Student: The target is a general stress protein, with this sequence: MGIFNSMFGGDKEPKEEKAPMPWKQLTTLEQLDQIAKDSETKPQAIFKHSTTCGISRMVIRQLESQYDIDPNQLDIYYLDLKAYREVSNEVGYKFQVIHQSPQMILIKNGTAVYADSHGAISAQALAEKI

The starting design is a 78-residue minibinder: SNYYDEGVTEEELAELIGDMIQFLKDVLKSGRLYGMKRKDVRRLLKKAEKLKKSSEKKKDRRKYHRELEEELDRIANQ

This is the structural model for those sequences.
Amino acid sequence: MGIFNSMFGGDKEPKEEKAPMPWKQLTTLEQLDQIAKDSETKPQAIFKHSTTCGISRMVIRQLESQYDIDPNQLDIYYLDLKAYREVSNEVGYKFQVIHQSPQMILIKNGTAVYADSHGAISAQALAEKI
Amino acid sequence: SNYYDEGVTEEELAELIGDMIQFLKDVLKSGRLYGMKRKDVRRLLKKAEKLKKSSEKKKDRRKYHRELEEELDRIANQ
Repeated sequence: MGIFNSMFGGDKEPKEEKAPMPWKQLTTLEQLDQIAKDSETKPQAIFKHSTTCGISRMVIRQLESQYDIDPNQLDIYYLDLKAYREVSNEVGYKFQVIHQSPQMILIKNGTAVYADSHGAISAQALAEKI
Repeated sequence: SNYYDEGVTEEELAELIGDMIQFLKDVLKSGRLYGMKRKDVRRLLKKAEKLKKSSEKKKDRRKYHRELEEELDRIANQ
């Protein structure tokens, strides 16, 4: 029975419940100006999430489970687009991205350099673009 | 009903159904299946497209969205 232990070794350690996502909360218009400024020296990601949407819940859950980007390499923001509709609209206008939900947007030097939506979103896809 | 659909308009429900359709298409294209069987994803996609068309004739979008969400949850947690 040692085969089963070696094949499944390490999977019962709580450490596989990865460190909590380093989510920053995006709730104000002023933050968008700061995000654009910060993106001149450190990539900035915005994840738009809808709490009334089952696919958004699936996407965020998988993203969180697979996320392994060093916090020093990326700031990642959570935007509840139902609660902060005005901020969500301004993200689209400021960074010239057509709104989708869920949506991941990566900003460098004040511009959106990458966006994915729905089932195209993944932690790996994001990491490849930072 | 005041559950998940409080403040959700018929237009927003139509968008949510469309988002589900696009999600299922993306899943099939990428092969990142979220633990779902490919055949179950295909079946749900067909159902979602059919219900989307049906909802254009009647205001049953809330019922259809809940039905689709329940099926998605079932196949994702099998």

Where do they meet?

Tutor: All the structures and binding effects here are computed predictions, not laboratory measurements. The binder's first helix runs from target Lys82 and Arg85, across a hydrophobic patch of Ile55, Met58 and Val59, to the target loop spanning His118 to Ser122. The binder loop carrying Arg32 and Tyr34 adds contacts, and its third helix lies against target Gly54 and Met58. Each round makes substitutions in the best design so far, the parent.

Student: Is the Val8 to Ile variant predicted to be the better binder?

Tutor: No, it is predicted comparable, so the parent stays. Val8, in a binder loop, rests against target Thr52. Isoleucine only grazes that residue, so its extra carbon seems to buy nothing.

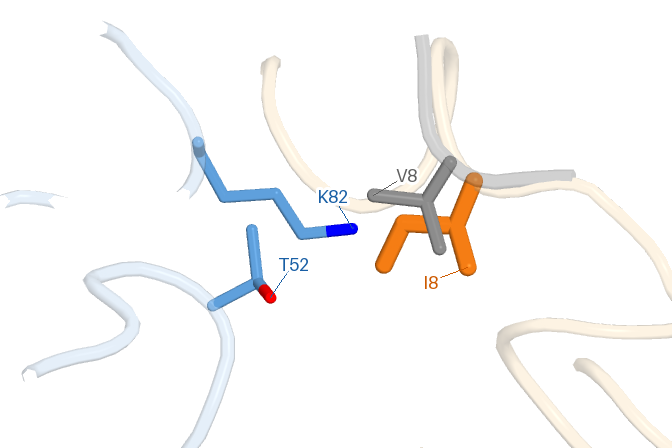
Val8 to Ile near target Thr52 and Lys82, with the old side chain gray, the new one orange and target residues blue. These views use one predicted model apiece and draw its polar contacts as dashes; a bond that most other predictions lack is treated as absent in the text.

Student: Should I expect Glu12 to Asp, Asp19 to Asn and Leu72 to Lys to boost binding?

Tutor: No, expect a decline. Glu12 forms salt bridges with target Lys82 and Arg85, which the shorter aspartate apparently cannot reach. Asn19 adds a hydrogen bond to the backbone of target Ser101, and Lys72 lies against target Ile55 and Met58. Lost charge pairing is a plausible cause, though the substitutions are not separated.

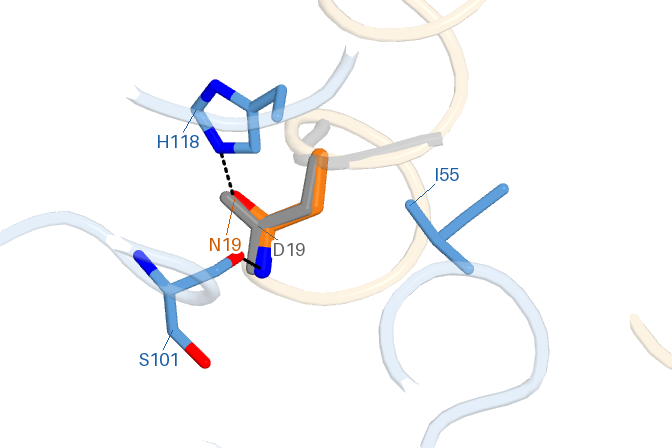
Asp19 to Asn beside target Ile55, Ser101 and His118.

Student: Compared with the parent, do Glu12 to Asp, Asp26 to Ser and Arg32 to His improve binding?

Tutor: No, predicted binding declines sharply. In the parent, Asp26 hydrogen-bonds to the target backbone at Gly119, and Arg32 at Gly119 and Ala120. Ser26 merely brushes that loop, while His32 and Asp12 hold no lasting contact. Both ends of the interface seem to loosen.

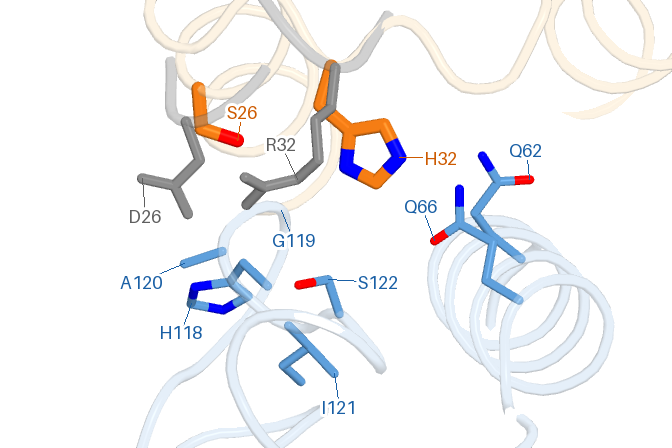
Asp26 to Ser and Arg32 to His by the target loop from His118 to Ser122.

Student: Is a variant with Phe23 to His, Asp26 to Ile and Tyr34 to Leu predicted to bind better?

Tutor: No, far worse. Phe23 normally covers target Ile55, Met58, Val59, His118 and Gly119, and Tyr34 meets target Met58, Val59 and Gln62. The variant cannot be placed reliably, so I can only infer trouble from putting polar histidine on a hydrophobic patch and removing the Asp26 hydrogen bond.

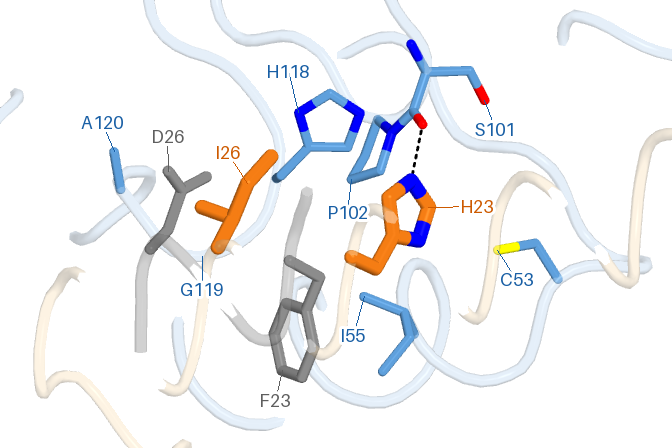
Phe23 to His and Asp26 to Ile, with target Ile55, His118, Gly119 and Ala120.

Student: Should I expect a boost from Val8 to Leu, Glu69 to Leu and Leu72 to Val?

Tutor: No, expect weaker binding. Leu8 lets go of target Thr52, Leu69 replaces a backbone hydrogen bond to target Gly54 with packing, and the smaller Val72 still touches target Met58. New contacts, including a salt bridge from binder Asp73 to target Arg57, do not compensate. No single culprit stands out.

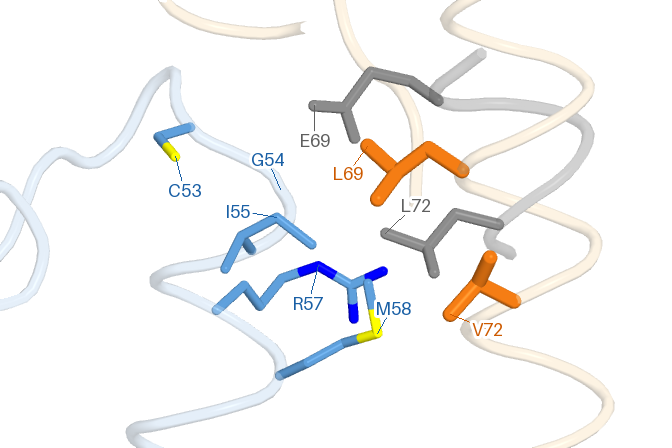
Glu69 to Leu and Leu72 to Val near target Gly54, Arg57 and Met58.

Student: Does Asp26 to Ser alone improve on the parent?

Tutor: No, modelled binding falls steeply. Serine keeps the hydrogen bond to target Gly119, but binder Asp19 stops packing against target His118, and binder Arg32 loses its bond to target Ala120. Perhaps the aspartate's charge helps organize its neighbours along this loop.

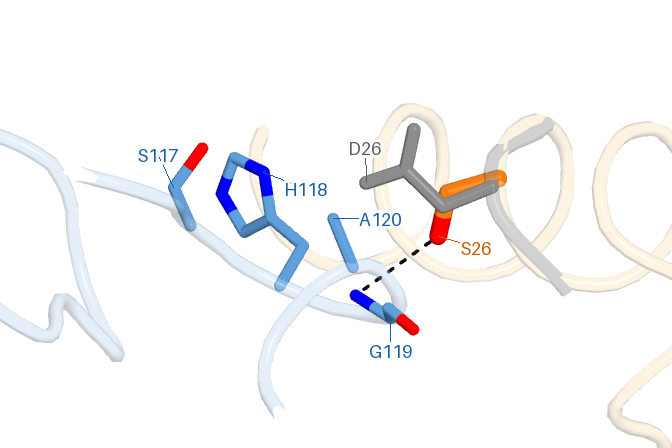
Asp26 to Ser beside target His118, Gly119 and Ala120.

Student: Is Glu69 to Met predicted to give the better binder?

Tutor: Yes, predicted better, and it becomes the parent. On the third helix, methionine trades glutamate's hydrogen bond to target Gly54 for packing. The binder shifts, and Asp26 now also bonds to the backbone of target Ala120. A flexible, uncharged side chain may suit the exposed glycine surface, though the shift could matter too.

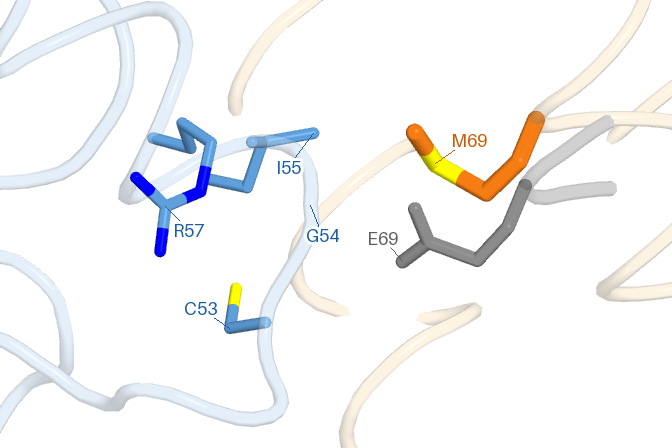
Glu69 to Met near target Gly54, Ile55 and Arg57.

Student: Should I expect Glu12 to Ala, Asp26 to Glu and Leu72 to Val to strengthen binding?

Tutor: No, expect a large decline, with no dependable bound arrangement. Alanine cannot form the salt bridge to target Lys82, glutamate may be too long for the fit against target Gly119 and Ala120, and valine offers target Met58 less surface. These are inferences from the parent's contacts.

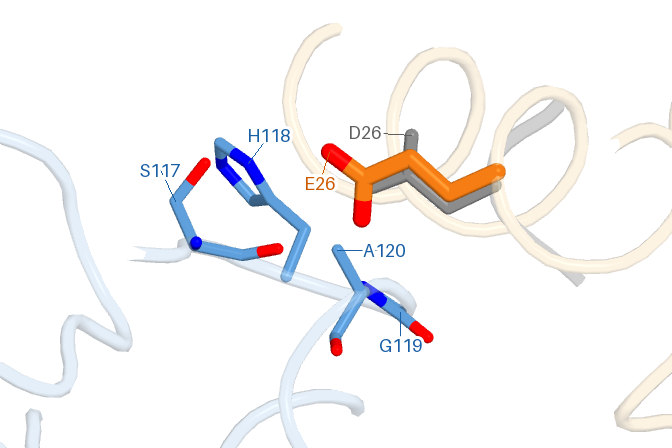
Asp26 to Glu, overlaid on the parent's pose, with target His118, Gly119 and Ala120.

Student: Against the parent, is binding improved by Leu16 to Tyr, Asp19 to Ser and His65 to Tyr?

Tutor: Yes, predicted binding improves, and all three carry forward. Leu16 touches only target Cys53, whereas tyrosine keeps that contact and hydrogen-bonds to target Ser50 and Thr52, natural partners for its hydroxyl. Ser19 retains a bond to target His118 while gaining Ile55 and the Ser101 backbone. Tyr65 just skims target Gly54. The pose also shifts, so the credit belongs to the set.

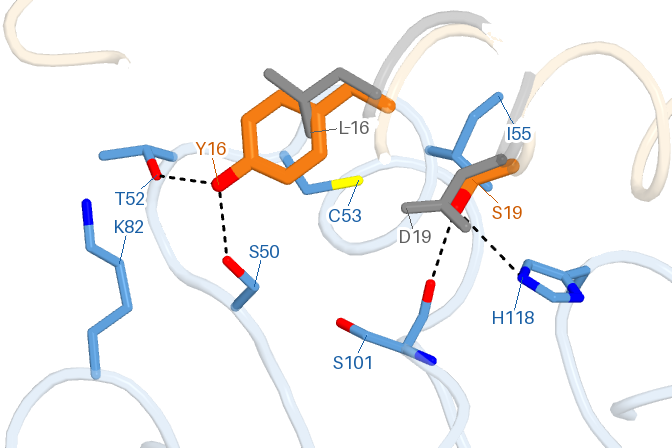
Asp19 to Ser and Leu16 to Tyr among target Ser50, Thr52, Ser101 and His118.

Student: Is the variant with Glu12 to Trp, Tyr16 to Leu and Phe23 to Leu predicted better?

Tutor: No, predicted much worse, and its position on the target is uncertain. It gives up the charge facing target Lys82, the hydroxyl facing target Ser50 and Thr52, and the ring covering the hydrophobic patch. Any of these could contribute.

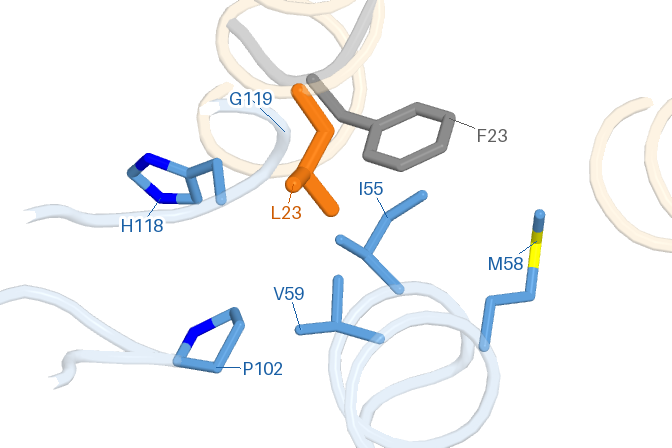
Phe23 to Leu, superimposed on the parent's pose, with target Ile55, Met58 and Val59.

Student: Should Tyr16 to His, Met20 to Thr and Tyr34 to Phe boost binding?

Tutor: No, expect a decline. His16 still sits against target Thr52 and Cys53 but lacks tyrosine's hydrogen bonds. Phe34 keeps target Gln62 and loses Met58, while Thr20 touches target Ile55 as methionine does. The lost contacts make positions 16 and 34 the likelier causes.

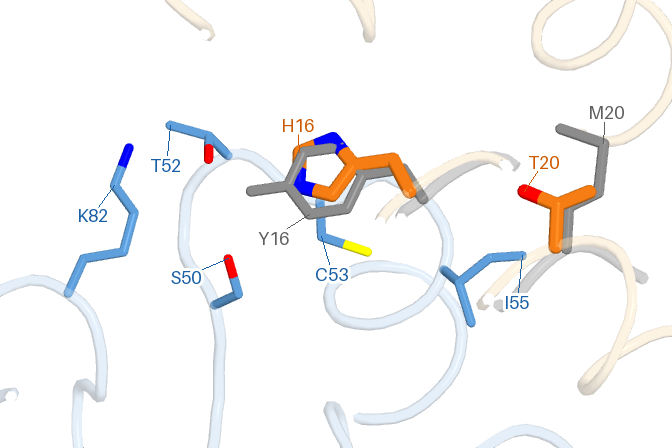
Tyr16 to His and Met20 to Thr near target Ser50, Thr52, Cys53 and Ile55.

Student: Relative to the parent, do Tyr16 to Met, Tyr65 to His and Met69 to Glu improve binding?

Tutor: No, computed binding declines. Met16 packs without hydrogen bonding, and His65 hardly reaches target Thr52. Glu69 recovers its bond to target Gly54 but gives up packing across Gly54, Ile55 and Met58. Gains elsewhere, such as binder Glu12 pairing with target Arg85, apparently fall short.

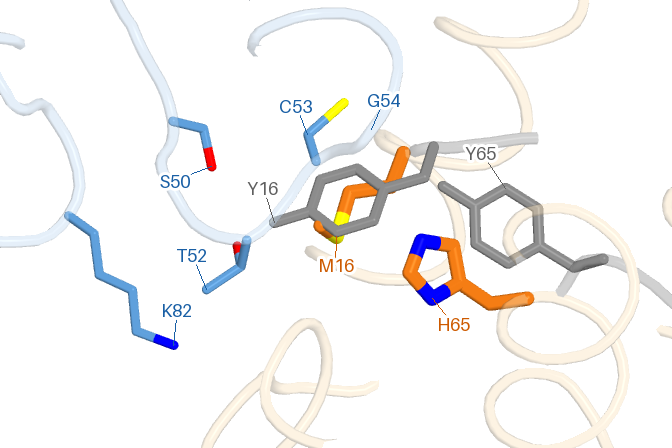
Tyr16 to Met and Tyr65 to His beside target Thr52, Cys53 and Gly54.

Student: Are Met20 to Thr, Ser30 to Thr and Tyr64 to Val predicted to make a better binder?

Tutor: Yes, predicted better, giving a new parent. Their own contacts explain little: Thr20 still meets target Ile55, Thr30 grazes target Gly119 and Ala120, and position 64 has no stable contact either way. The benefit may be indirect, since binder Val8 gains packing with target Thr52, Tyr16 with target Ser50, and Tyr65 bonds to the backbone of target Gly54.

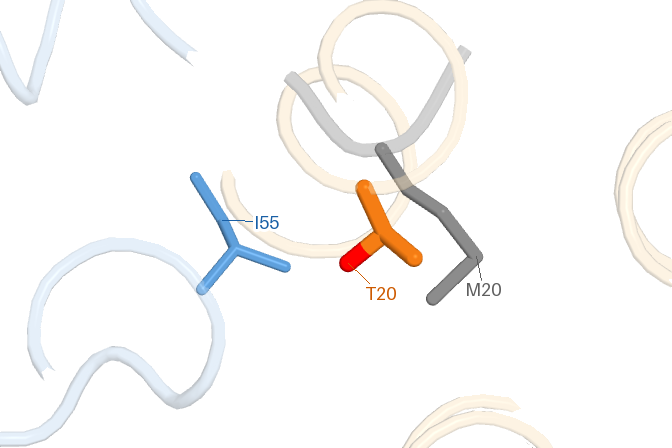
Met20 to Thr next to target Ile55.

Student: Should I expect Tyr16 to Trp to boost binding?

Tutor: No, expect a drop. Tryptophan keeps only target Cys53, losing the packing against Ser50 and Thr52 and the hydrogen bond to Thr52. This polar corner seems to favor tyrosine's shape and hydroxyl over aromatic bulk.

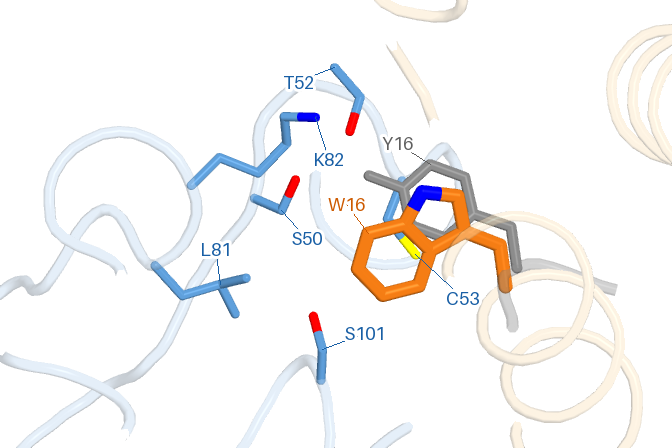
Tyr16 to Trp with target Ser50, Thr52 and Cys53.

Student: Does the version with Tyr16 to Glu, Ser19 to Asp and Leu44 to Phe bind better than the parent?

Tutor: No, predicted binding declines greatly. Glu16 bonds to target Thr52 but packs only against Cys53, suggesting that a hydrogen bond cannot replace the ring. Asp19 leaves target Ile55 and Ser101 for His118. Position 44, on the second helix, stays off the interface. The pose moves, and binder Gly7 loses its backbone bond to target Lys82.

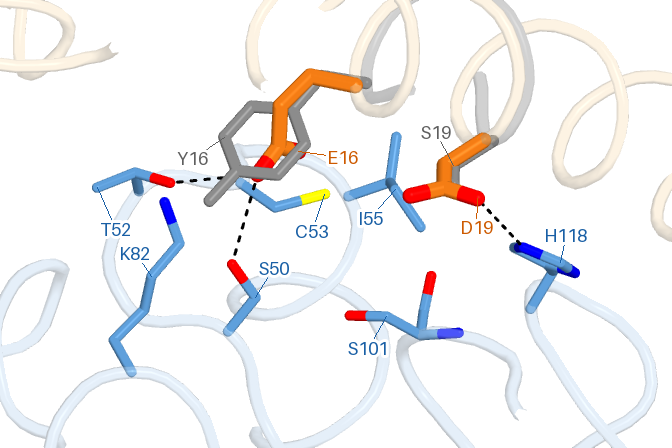
Tyr16 to Glu and Ser19 to Asp near target Thr52, Ile55, Ser101 and His118.

Student: Is the Phe23 to Val variant predicted to be the better binder?

Tutor: No, predicted far worse. Valine touches much of the same patch but misses target Met58. Binder Ser19 and Thr20 also lose target Ile55, and Asp26 stops packing against target Ala120. Although binder Met36 and Leu72 gain contacts, the large ring appears important for seating the first helix.

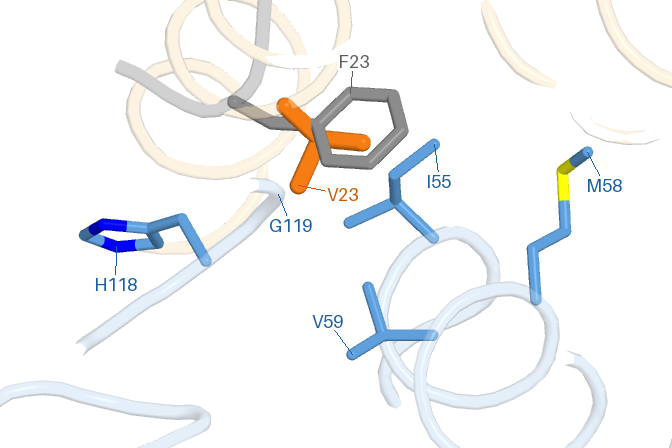
Phe23 to Val amid target Ile55, Met58, Val59, His118 and Gly119.

Student: Should I expect a boost from Tyr3 to Phe?

Tutor: No, expect little change, and the parent stays. Tyr3, in the binder's opening loop, lightly touches target Asn5 and Arg57. Phenylalanine instead leans on target Phe8, and binder Asn77 bonds to the backbone of target Ser6. These contacts near the target's N-terminus seem to add little.

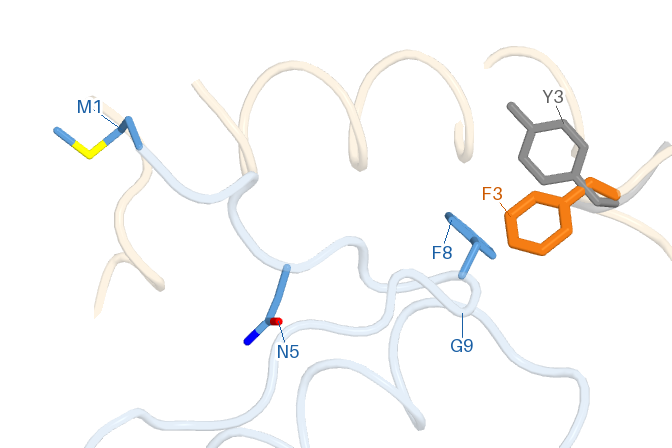
Tyr3 to Phe near target Asn5 and Phe8.

Student: Compared with the parent, is binding improved by Tyr16 to Met, Ser19 to Ile and Asp26 to Asn?

Tutor: No, predicted binding is far poorer, and no trustworthy pose emerges. The hydroxyls facing target Thr52 and Ser101 disappear, along with the charge beside target Gly119 and Ala120. That probably disrupts polar contacts along the helix, but I cannot apportion the loss.

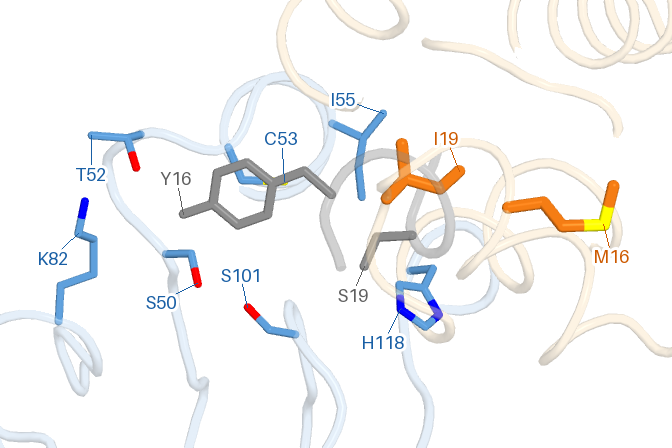
Tyr16 to Met and Ser19 to Ile, laid over the parent's pose, with target Thr52, Ile55 and Ser101.

Student: Is Glu12 to Trp predicted to bind better?

Tutor: No, predicted much worse. Tryptophan still lies against target Lys82, but the salt bridge goes, as does the backbone bond from binder Gly7 to that lysine. Packing apparently cannot stand in for a complementary charge.

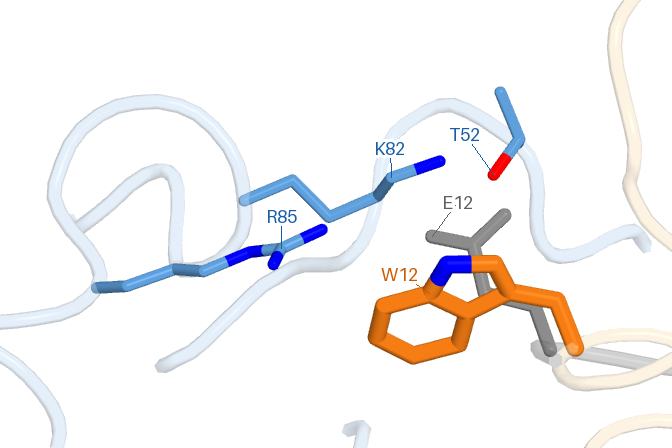
Glu12 to Trp beside target Lys82 and Arg85.

Student: Which design comes out best overall?

Tutor: The one carrying Leu16 to Tyr, Asp19 to Ser, Met20 to Thr, Ser30 to Thr, Tyr64 to Val, His65 to Tyr and Glu69 to Met. It is predicted to bind far better than the start, with a confidently modelled interface. Its sequence is: SNYYDEGVTEEELAEYIGSTIQFLKDVLKTGRLYGMKRKDVRRLLKKAEKLKKSSEKKKDRRKVYRELMEELDRIANQ

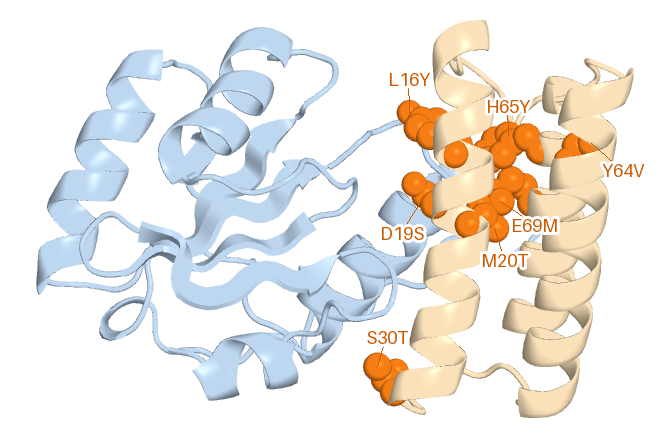
The final complex, with the target pale blue, the binder pale orange and side chains differing from the start as orange spheres.

Student: What does this target want from a binder?

Tutor: The predictions favor a first helix with a hydrophobic centre and well-fitted polar groups on either side. Single substitutions give the clearest support for Phe23, a large ring over target Ile55, Met58 and Val59; Asp26, a short acid at the backbone of target Gly119 and Ala120; Glu12, a longer acid reaching target Lys82; and Tyr16, a hydroxyl-bearing ring by target Ser50, Thr52 and Cys53.

On the third helix, they favor methionine over glutamate at position 69, facing target Gly54. Small hydroxyl side chains at binder positions 19 and 20 and tyrosine at 65 also fit, though their support comes only from combined substitutions.

They argue against shrinking Phe23, removing the charge from Glu12 or Asp26, or trading Tyr16 for mere bulk, and they show little gain from conservative changes at binder positions 3 and 8.